The surface this binder covers on the SUKH-4 immunity protein of a Sphingobacterium toxin-antitoxin system is built mostly from helices and loops, with hydrophobic side chains lying among acidic ones. The binder is a 66-residue miniprotein that meets it with a helix, two strands and loops. All structures and changes in binding described here are computed predictions, not laboratory measurements.

Target sequence: MEAAEFVEKLRSIEIDASLLKKQGVSDEFIEDIKRAYIILPKALSIESQYAIVELVENYDCSHLEIGMVTLAAKTEESGNFIYFGKANEHDLAIDIITDAVVLLESGFDDLLFNCAQNDRYFLSAIFNAALFLEKRAVEVDLYENVELNIQMAEEFGDMAGGKSYYDFYRMMLGV

Starting binder: MDKEFFVHLWWKGREYRVFIRVTDDGLTAFPSDPDVTEALVSDPEFMDALEFDVFRQYGLGKPRRR

Structure prediction before any mutation:
Amino acid sequence: MEAAEFVEKLRSIEIDASLLKKQGVSDEFIEDIKRAYIILPKALSIESQYAIVELVENYDCSHLEIGMVTLAAKTEESGNFIYFGKANEHDLAIDIITDAVVLLESGFDDLLFNCAQNDRYFLSAIFNAALFLEKRAVEVDLYENVELNIQMAEEFGDMAGGKSYYDFYRMMLGV
Amino acid sequence: MDKEFFVHLWWKGREYRVFIRVTDDGLTAFPSDPDVTEALVSDPEFMDALEFDVFRQYGLGKPRRR
């Protein structure tokens, strides 16, 4: 999934305000949730071989949160990694040797999870995770269905490149 | 199972980084910085927003039904 495509797909996520209000979510917070998916371009644009680098550098992702995933204000290259965000306070990076997306332990650079085979697969997986998480937020039966949540995590892992990535998406869904 | 970690919350157009503990008894938020401390003291809706967002994003806790 390219950066511009990812931004447009996020905009298409529908937030059911009436269902959220039934759960006691304030109007102010409903608007914050909606605004998180509206990603605006920055004044300058760059080209990169990595869609994630184009996303972070060309778009204002400061409000975006997908489960525990957040994106940085700018990318930072250090060693063999391009750091582009965080998940659960650990560092999301592209390994420039393999093109894989990885989660590295903050402060130690130890591998915690393989997240995707490449950056474009990662964007596809986390978009579909966002879609499911919003559905789960308003449909109580989905949250309680452990088998379905494991199945969904494995589907996102398959979008990310296969079995090596299942554990990251299971962590995202709390299963 | 007790879990402790930071969460990222956008609330009323502002960004908060909140250290939380989730237990069988519920969610505890810690005054990890001045912005969080001020929100915890002065905004009675802050904890409700935090609890819902932890459920929505992390699948922890229970949805509110009222």

Each mutant is made from the current lead, the best design so far, and compared with it. Substitutions are always in the binder.

## Lys12→Arg

Problem: Does Lys12→Arg, exchanging one positive side chain for another in a loop, make a difference?

Solution: Predicted affinity holds steady, and lysine stays. Arginine keeps the contact with target Glu28 and adds a salt bridge to it, but the binder's backbone hydrogen bonds to target Asp32 and Tyr143 disappear. Gains and losses may cancel.

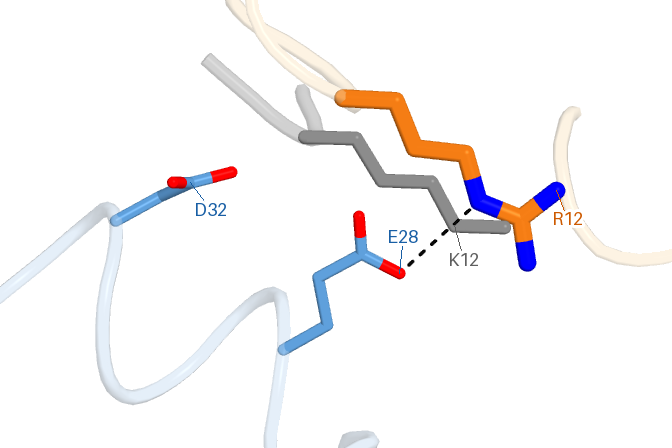
Lys12→Arg, with the old side chain in gray, the new one in orange, and target Glu28 and Asp32 in blue. Here and below, any dashes link polar atoms that lie close in one sampled model; a bond that most other predictions lack is treated as absent in the text.

## Ala49→Glu

Problem: What does Ala49→Glu do in the binder's second helix?

Solution: Predicted affinity falls sharply, so alanine remains. It rests against target Phe29, whereas the mutant cannot be placed reliably. A larger, charged side chain probably fits poorly against that aromatic ring.

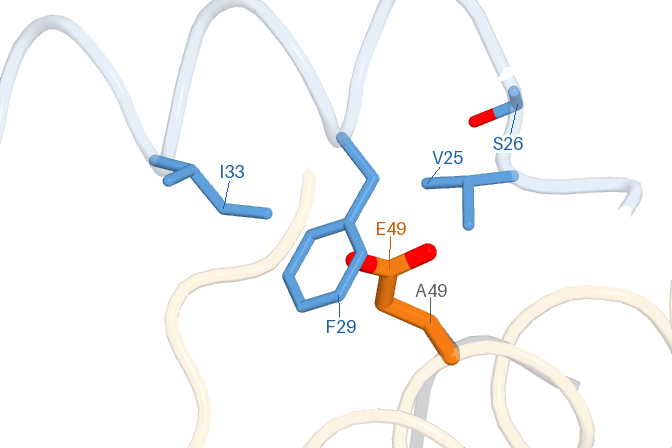
Ala49→Glu laid onto the earlier design's pose, with target Val25, Phe29 and Ile33.

## Asp53→Gln

Problem: One helical turn along, how does Asp53→Gln fare?

Solution: It is about level by the score and is not kept. Aspartate lies against target Phe29, close to the like charge of target Glu65. Glutamine hydrogen bonds to that glutamate but leaves the ring, perhaps trading one benefit for another.

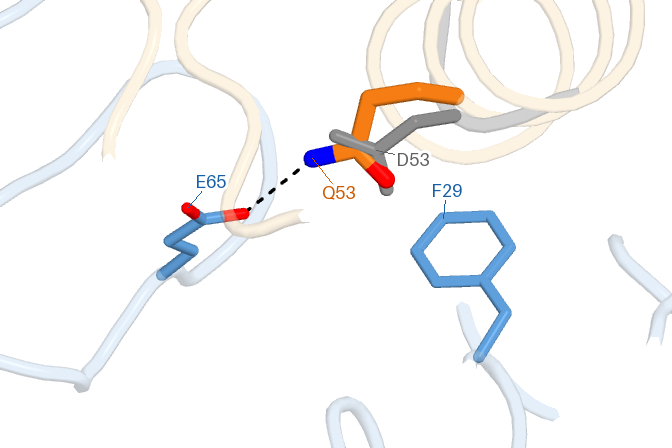
Asp53→Gln beside target Phe29 and Glu65.

## Arg65→Phe

Problem: What follows from Arg65→Phe in the binder's C-terminal tail?

Solution: Predicted affinity rises, making this the current lead. Arginine had no stable partner, while phenylalanine settles against target Val138, Glu139, Val140 and Tyr143. Covering this largely hydrophobic patch seems to outweigh losing the backbone hydrogen bond from binder Gly59 to target Tyr143.

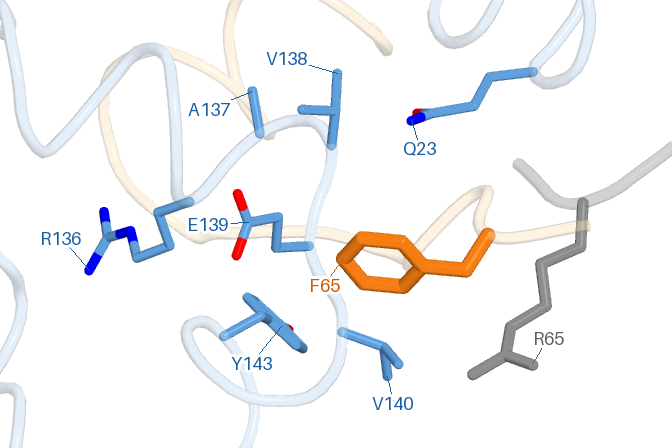
Arg65→Phe with target Val138, Glu139, Val140 and Tyr143.

## Gly59→Trp

Problem: How does the loop after the second helix respond to Gly59→Trp?

Solution: The mutant is far less likely to bind, by the model, and is dropped. Glycine only grazes target Arg136 and Tyr143, and with tryptophan no dependable complex emerges. The loop may lack room, or need a backbone shape that favors glycine.

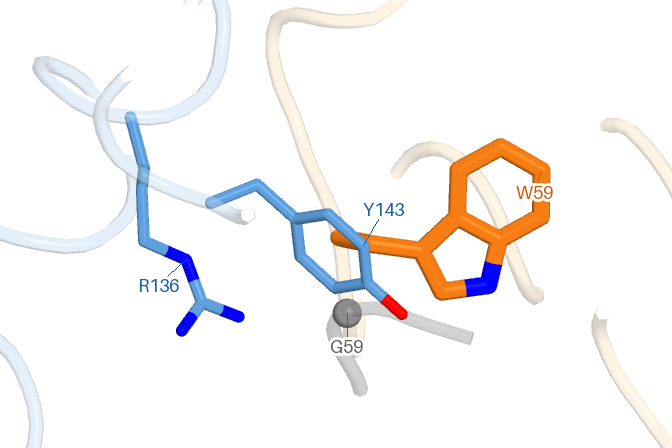
Gly59→Trp near target Arg136 and Tyr143.

## Arg66→Val

Problem: Does Arg66→Val matter at the tip of the tail?

Solution: Predicted affinity barely moves, so arginine stays. Either side chain contacts target Lys22. Elsewhere, binder Tyr58 gains a hydrogen bond to target Glu65, while binder Arg64 loses touch with target Gln23.

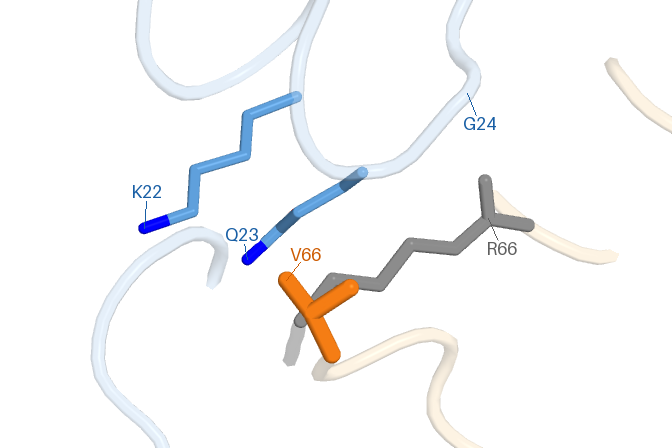
Arg66→Val with target Lys22, Gln23 and Gly24.

## Phe55→Val

Problem: What happens when Phe55→Val puts a smaller side chain on the second helix?

Solution: By the model, binding is about as likely as before, and the current lead stands. Phenylalanine touches target Ala137 and Tyr143; valine keeps only the latter. New contacts may compensate: the backbones of binder Gly59 and Gly61 hydrogen bond to that tyrosine, and binder Phe65 replaces Arg64 against target Gln23.

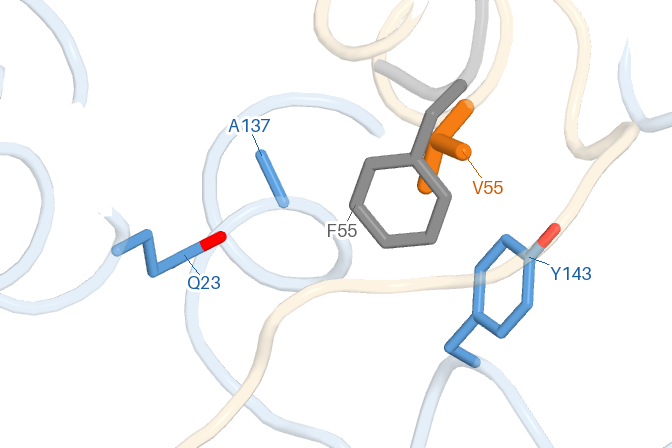
Phe55→Val with target Gln23, Ala137 and Tyr143.

## Phe65→Leu

Problem: How does Phe65→Leu, from aromatic to aliphatic, affect the tail?

Solution: The mutant is inferior by the score, so phenylalanine is retained. Leucine gives up the target patch of Val138, Glu139, Val140 and Tyr143 and merely brushes target Gln23. Hydrophobicity alone appears insufficient, suggesting that the broad, flat ring matters.

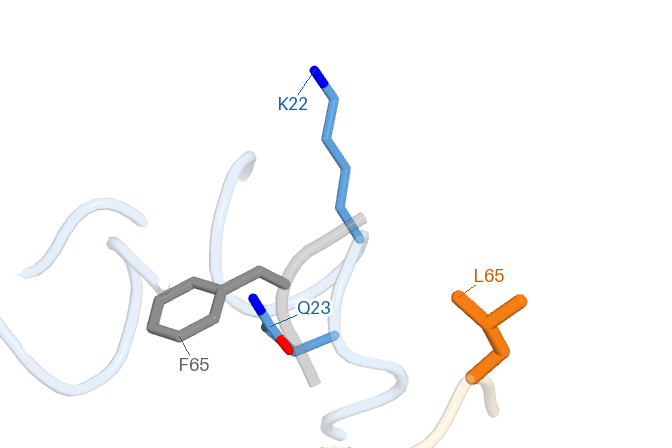
Phe65→Leu, with the old binder laid onto the new pose near target Lys22 and Gln23.

## Arg64→Tyr

Problem: Next door in the tail, what is the effect of Arg64→Tyr?

Solution: Predicted affinity falls, and arginine stays. Tyrosine preserves the contact with target Gln23 and also reaches target Val25, so the contacts do not explain the decline.

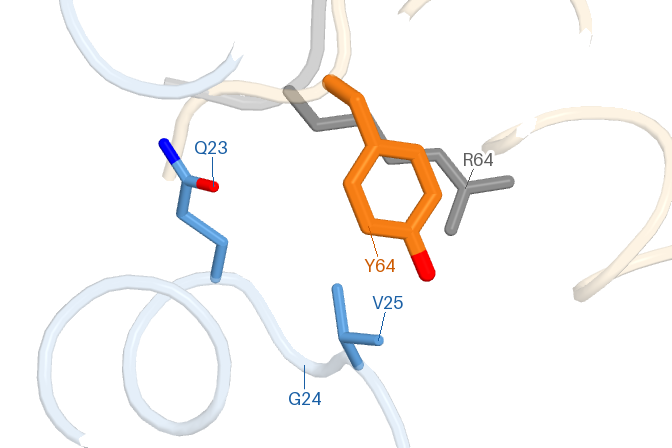
Arg64→Tyr beside target Gln23, Gly24 and Val25.

## Asp53→Asn

Problem: Back on the second helix, what does Asp53→Asn do?

Solution: This mutant is more likely to bind, by the model, and becomes the current lead. Asparagine replaces the like-charge pairing with target Glu65 by a hydrogen bond while staying against target Phe29. The longer glutamine lost that ring contact, so the benefit plausibly requires both neutrality and aspartate's size. Binder Gln57 also gains contact with target Glu65, and binder Gly59 recovers its hydrogen bond to target Tyr143.

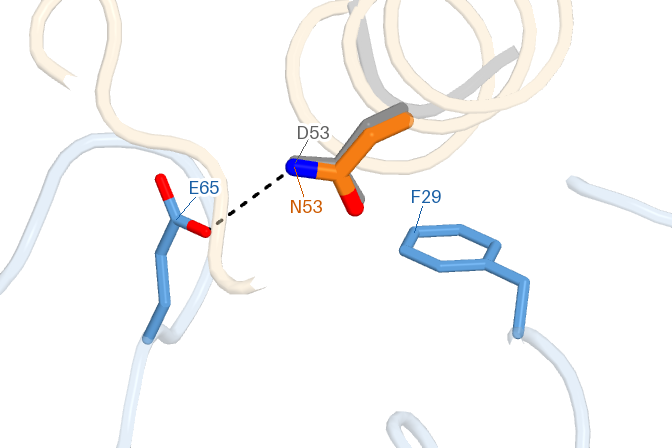
Asp53→Asn with target Phe29 and Glu65.

## Phe5→Met

Problem: Does Phe5→Met, in the first strand, change anything?

Solution: It is superior by the score and is carried forward. Phenylalanine had no consistent target contact, and methionine only skims target Asn88. Binder Lys12 gains a salt bridge to target Glu28 as binder Gly59 loses its hydrogen bond. A similar bridge brought Lys12→Arg no net gain, so the cause remains unclear.

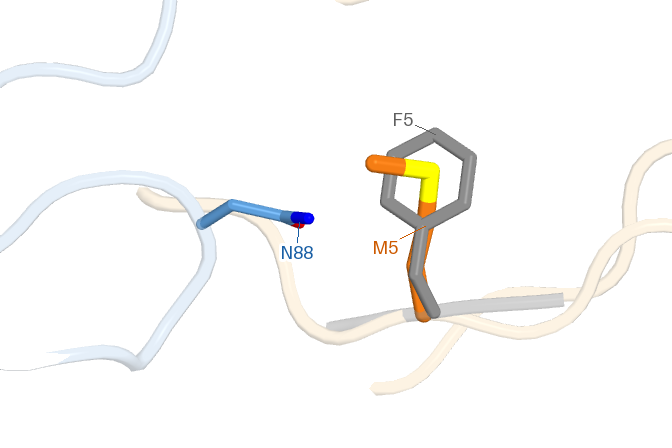
Phe5→Met near target Asn88.

## Phe6→Trp + Arg21→His

Problem: How does Phe6→Trp + Arg21→His fare, altering the first and second strands together?

Solution: Predicted affinity rises, and both substitutions join the current lead. Tryptophan lies against target Glu89, as phenylalanine did, while binder position 21 has no lasting target contact before or after. The larger ring may cover more surface, but neither substitution was tried alone, so neither can take the credit.

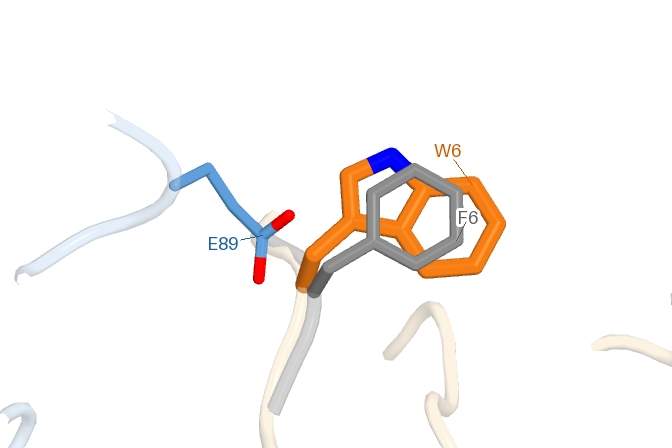
Phe6→Trp beside target Glu89.

## Arg66→Trp

Problem: What does Arg66→Trp do at the tail's tip?

Solution: The two designs are comparable by the score, and arginine remains. Tryptophan turns a glancing touch on target Lys22 into fuller contact. Since valine also made little difference, this position seems tolerant.

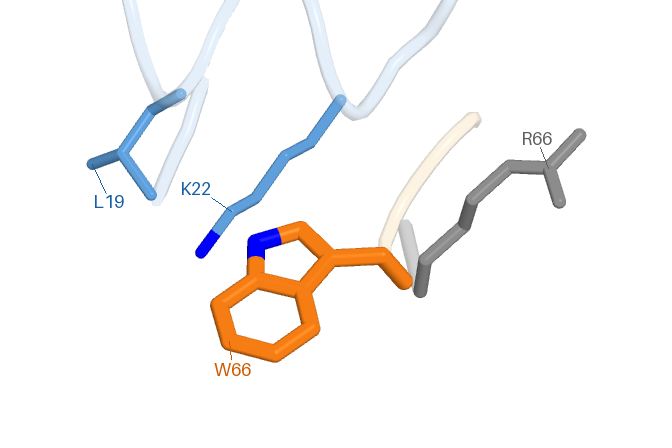
Arg66→Trp with target Leu19 and Lys22.

## Phe52→Asp

Problem: What comes of Phe52→Asp in the second helix?

Solution: The model finds binding far less likely, and the mutant is set aside. Phenylalanine nestles among target Leu20, Val25, Phe29 and Ile33; aspartate yields no trustworthy arrangement. It probably both removes hydrophobic packing and puts a charge where burial is costly.

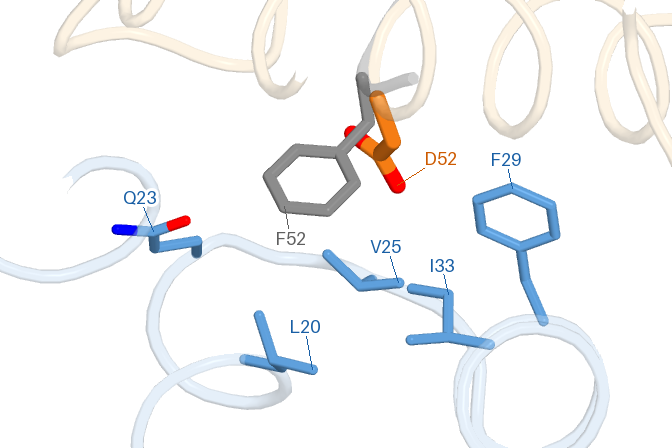
Phe52→Asp laid onto the earlier design's pose, among target Leu20, Val25, Phe29 and Ile33.

## Phe55→Trp

Problem: What happens when Phe55→Trp puts a larger ring on the same helix?

Solution: Predicted affinity falls, so phenylalanine stays. Tryptophan keeps the contact with target Ala137 but loses target Tyr143. Valine did the reverse at no evident cost, suggesting that the tyrosine is the more valuable partner.

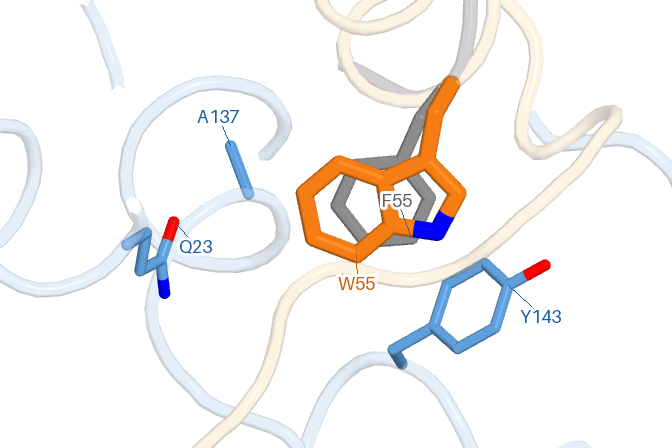
Phe55→Trp with target Gln23, Ala137 and Tyr143.

## What this target wants

The best design carries Phe5→Met + Phe6→Trp + Arg21→His + Asp53→Asn + Arg65→Phe, and its predicted affinity is far above that of the start.

Final binder: MDKEMWVHLWWKGREYRVFIHVTDDGLTAFPSDPDVTEALVSDPEFMDALEFNVFRQYGLGKPRFR

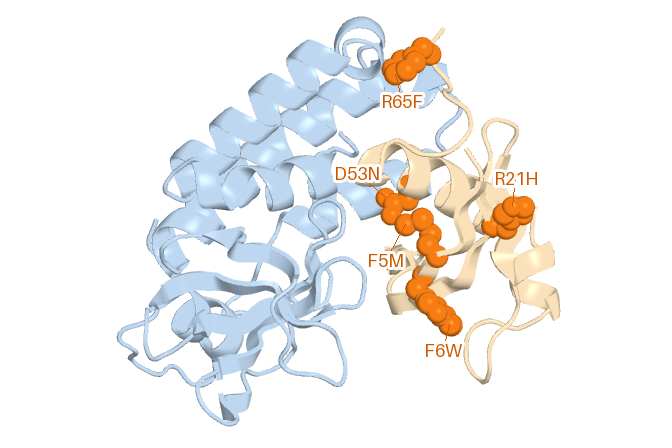
The final complex, with the target pale blue, the binder pale orange, and side chains that differ from the start as orange spheres.

The predictions favor a binder helix that fits the hydrophobic surface around target Phe29: small Ala49, large nonpolar Phe52, and a short neutral amide at position 53 that hydrogen bonds to target Glu65. Binder position 55 suits a hydrophobic side chain that reaches target Tyr143, either phenylalanine or valine. Beyond the helix, they favor glycine at binder position 59 and an aromatic ring at 65, against target Val138, Val140 and Tyr143.

On the strands, the model prefers binder Met5, and Trp6 with His21 as a pair, for uncertain reasons. Binder Lys12, Arg17 and Arg56 form modelled salt bridges with target Glu28, Glu89 and Glu134 respectively, though the two arginines were never varied.

The predictions most strongly disfavor acidic side chains at binder positions 49 and 52 and a bulky one at 59. Tryptophan at 55, tyrosine at 64 and leucine at 65 carry smaller but clear predicted costs.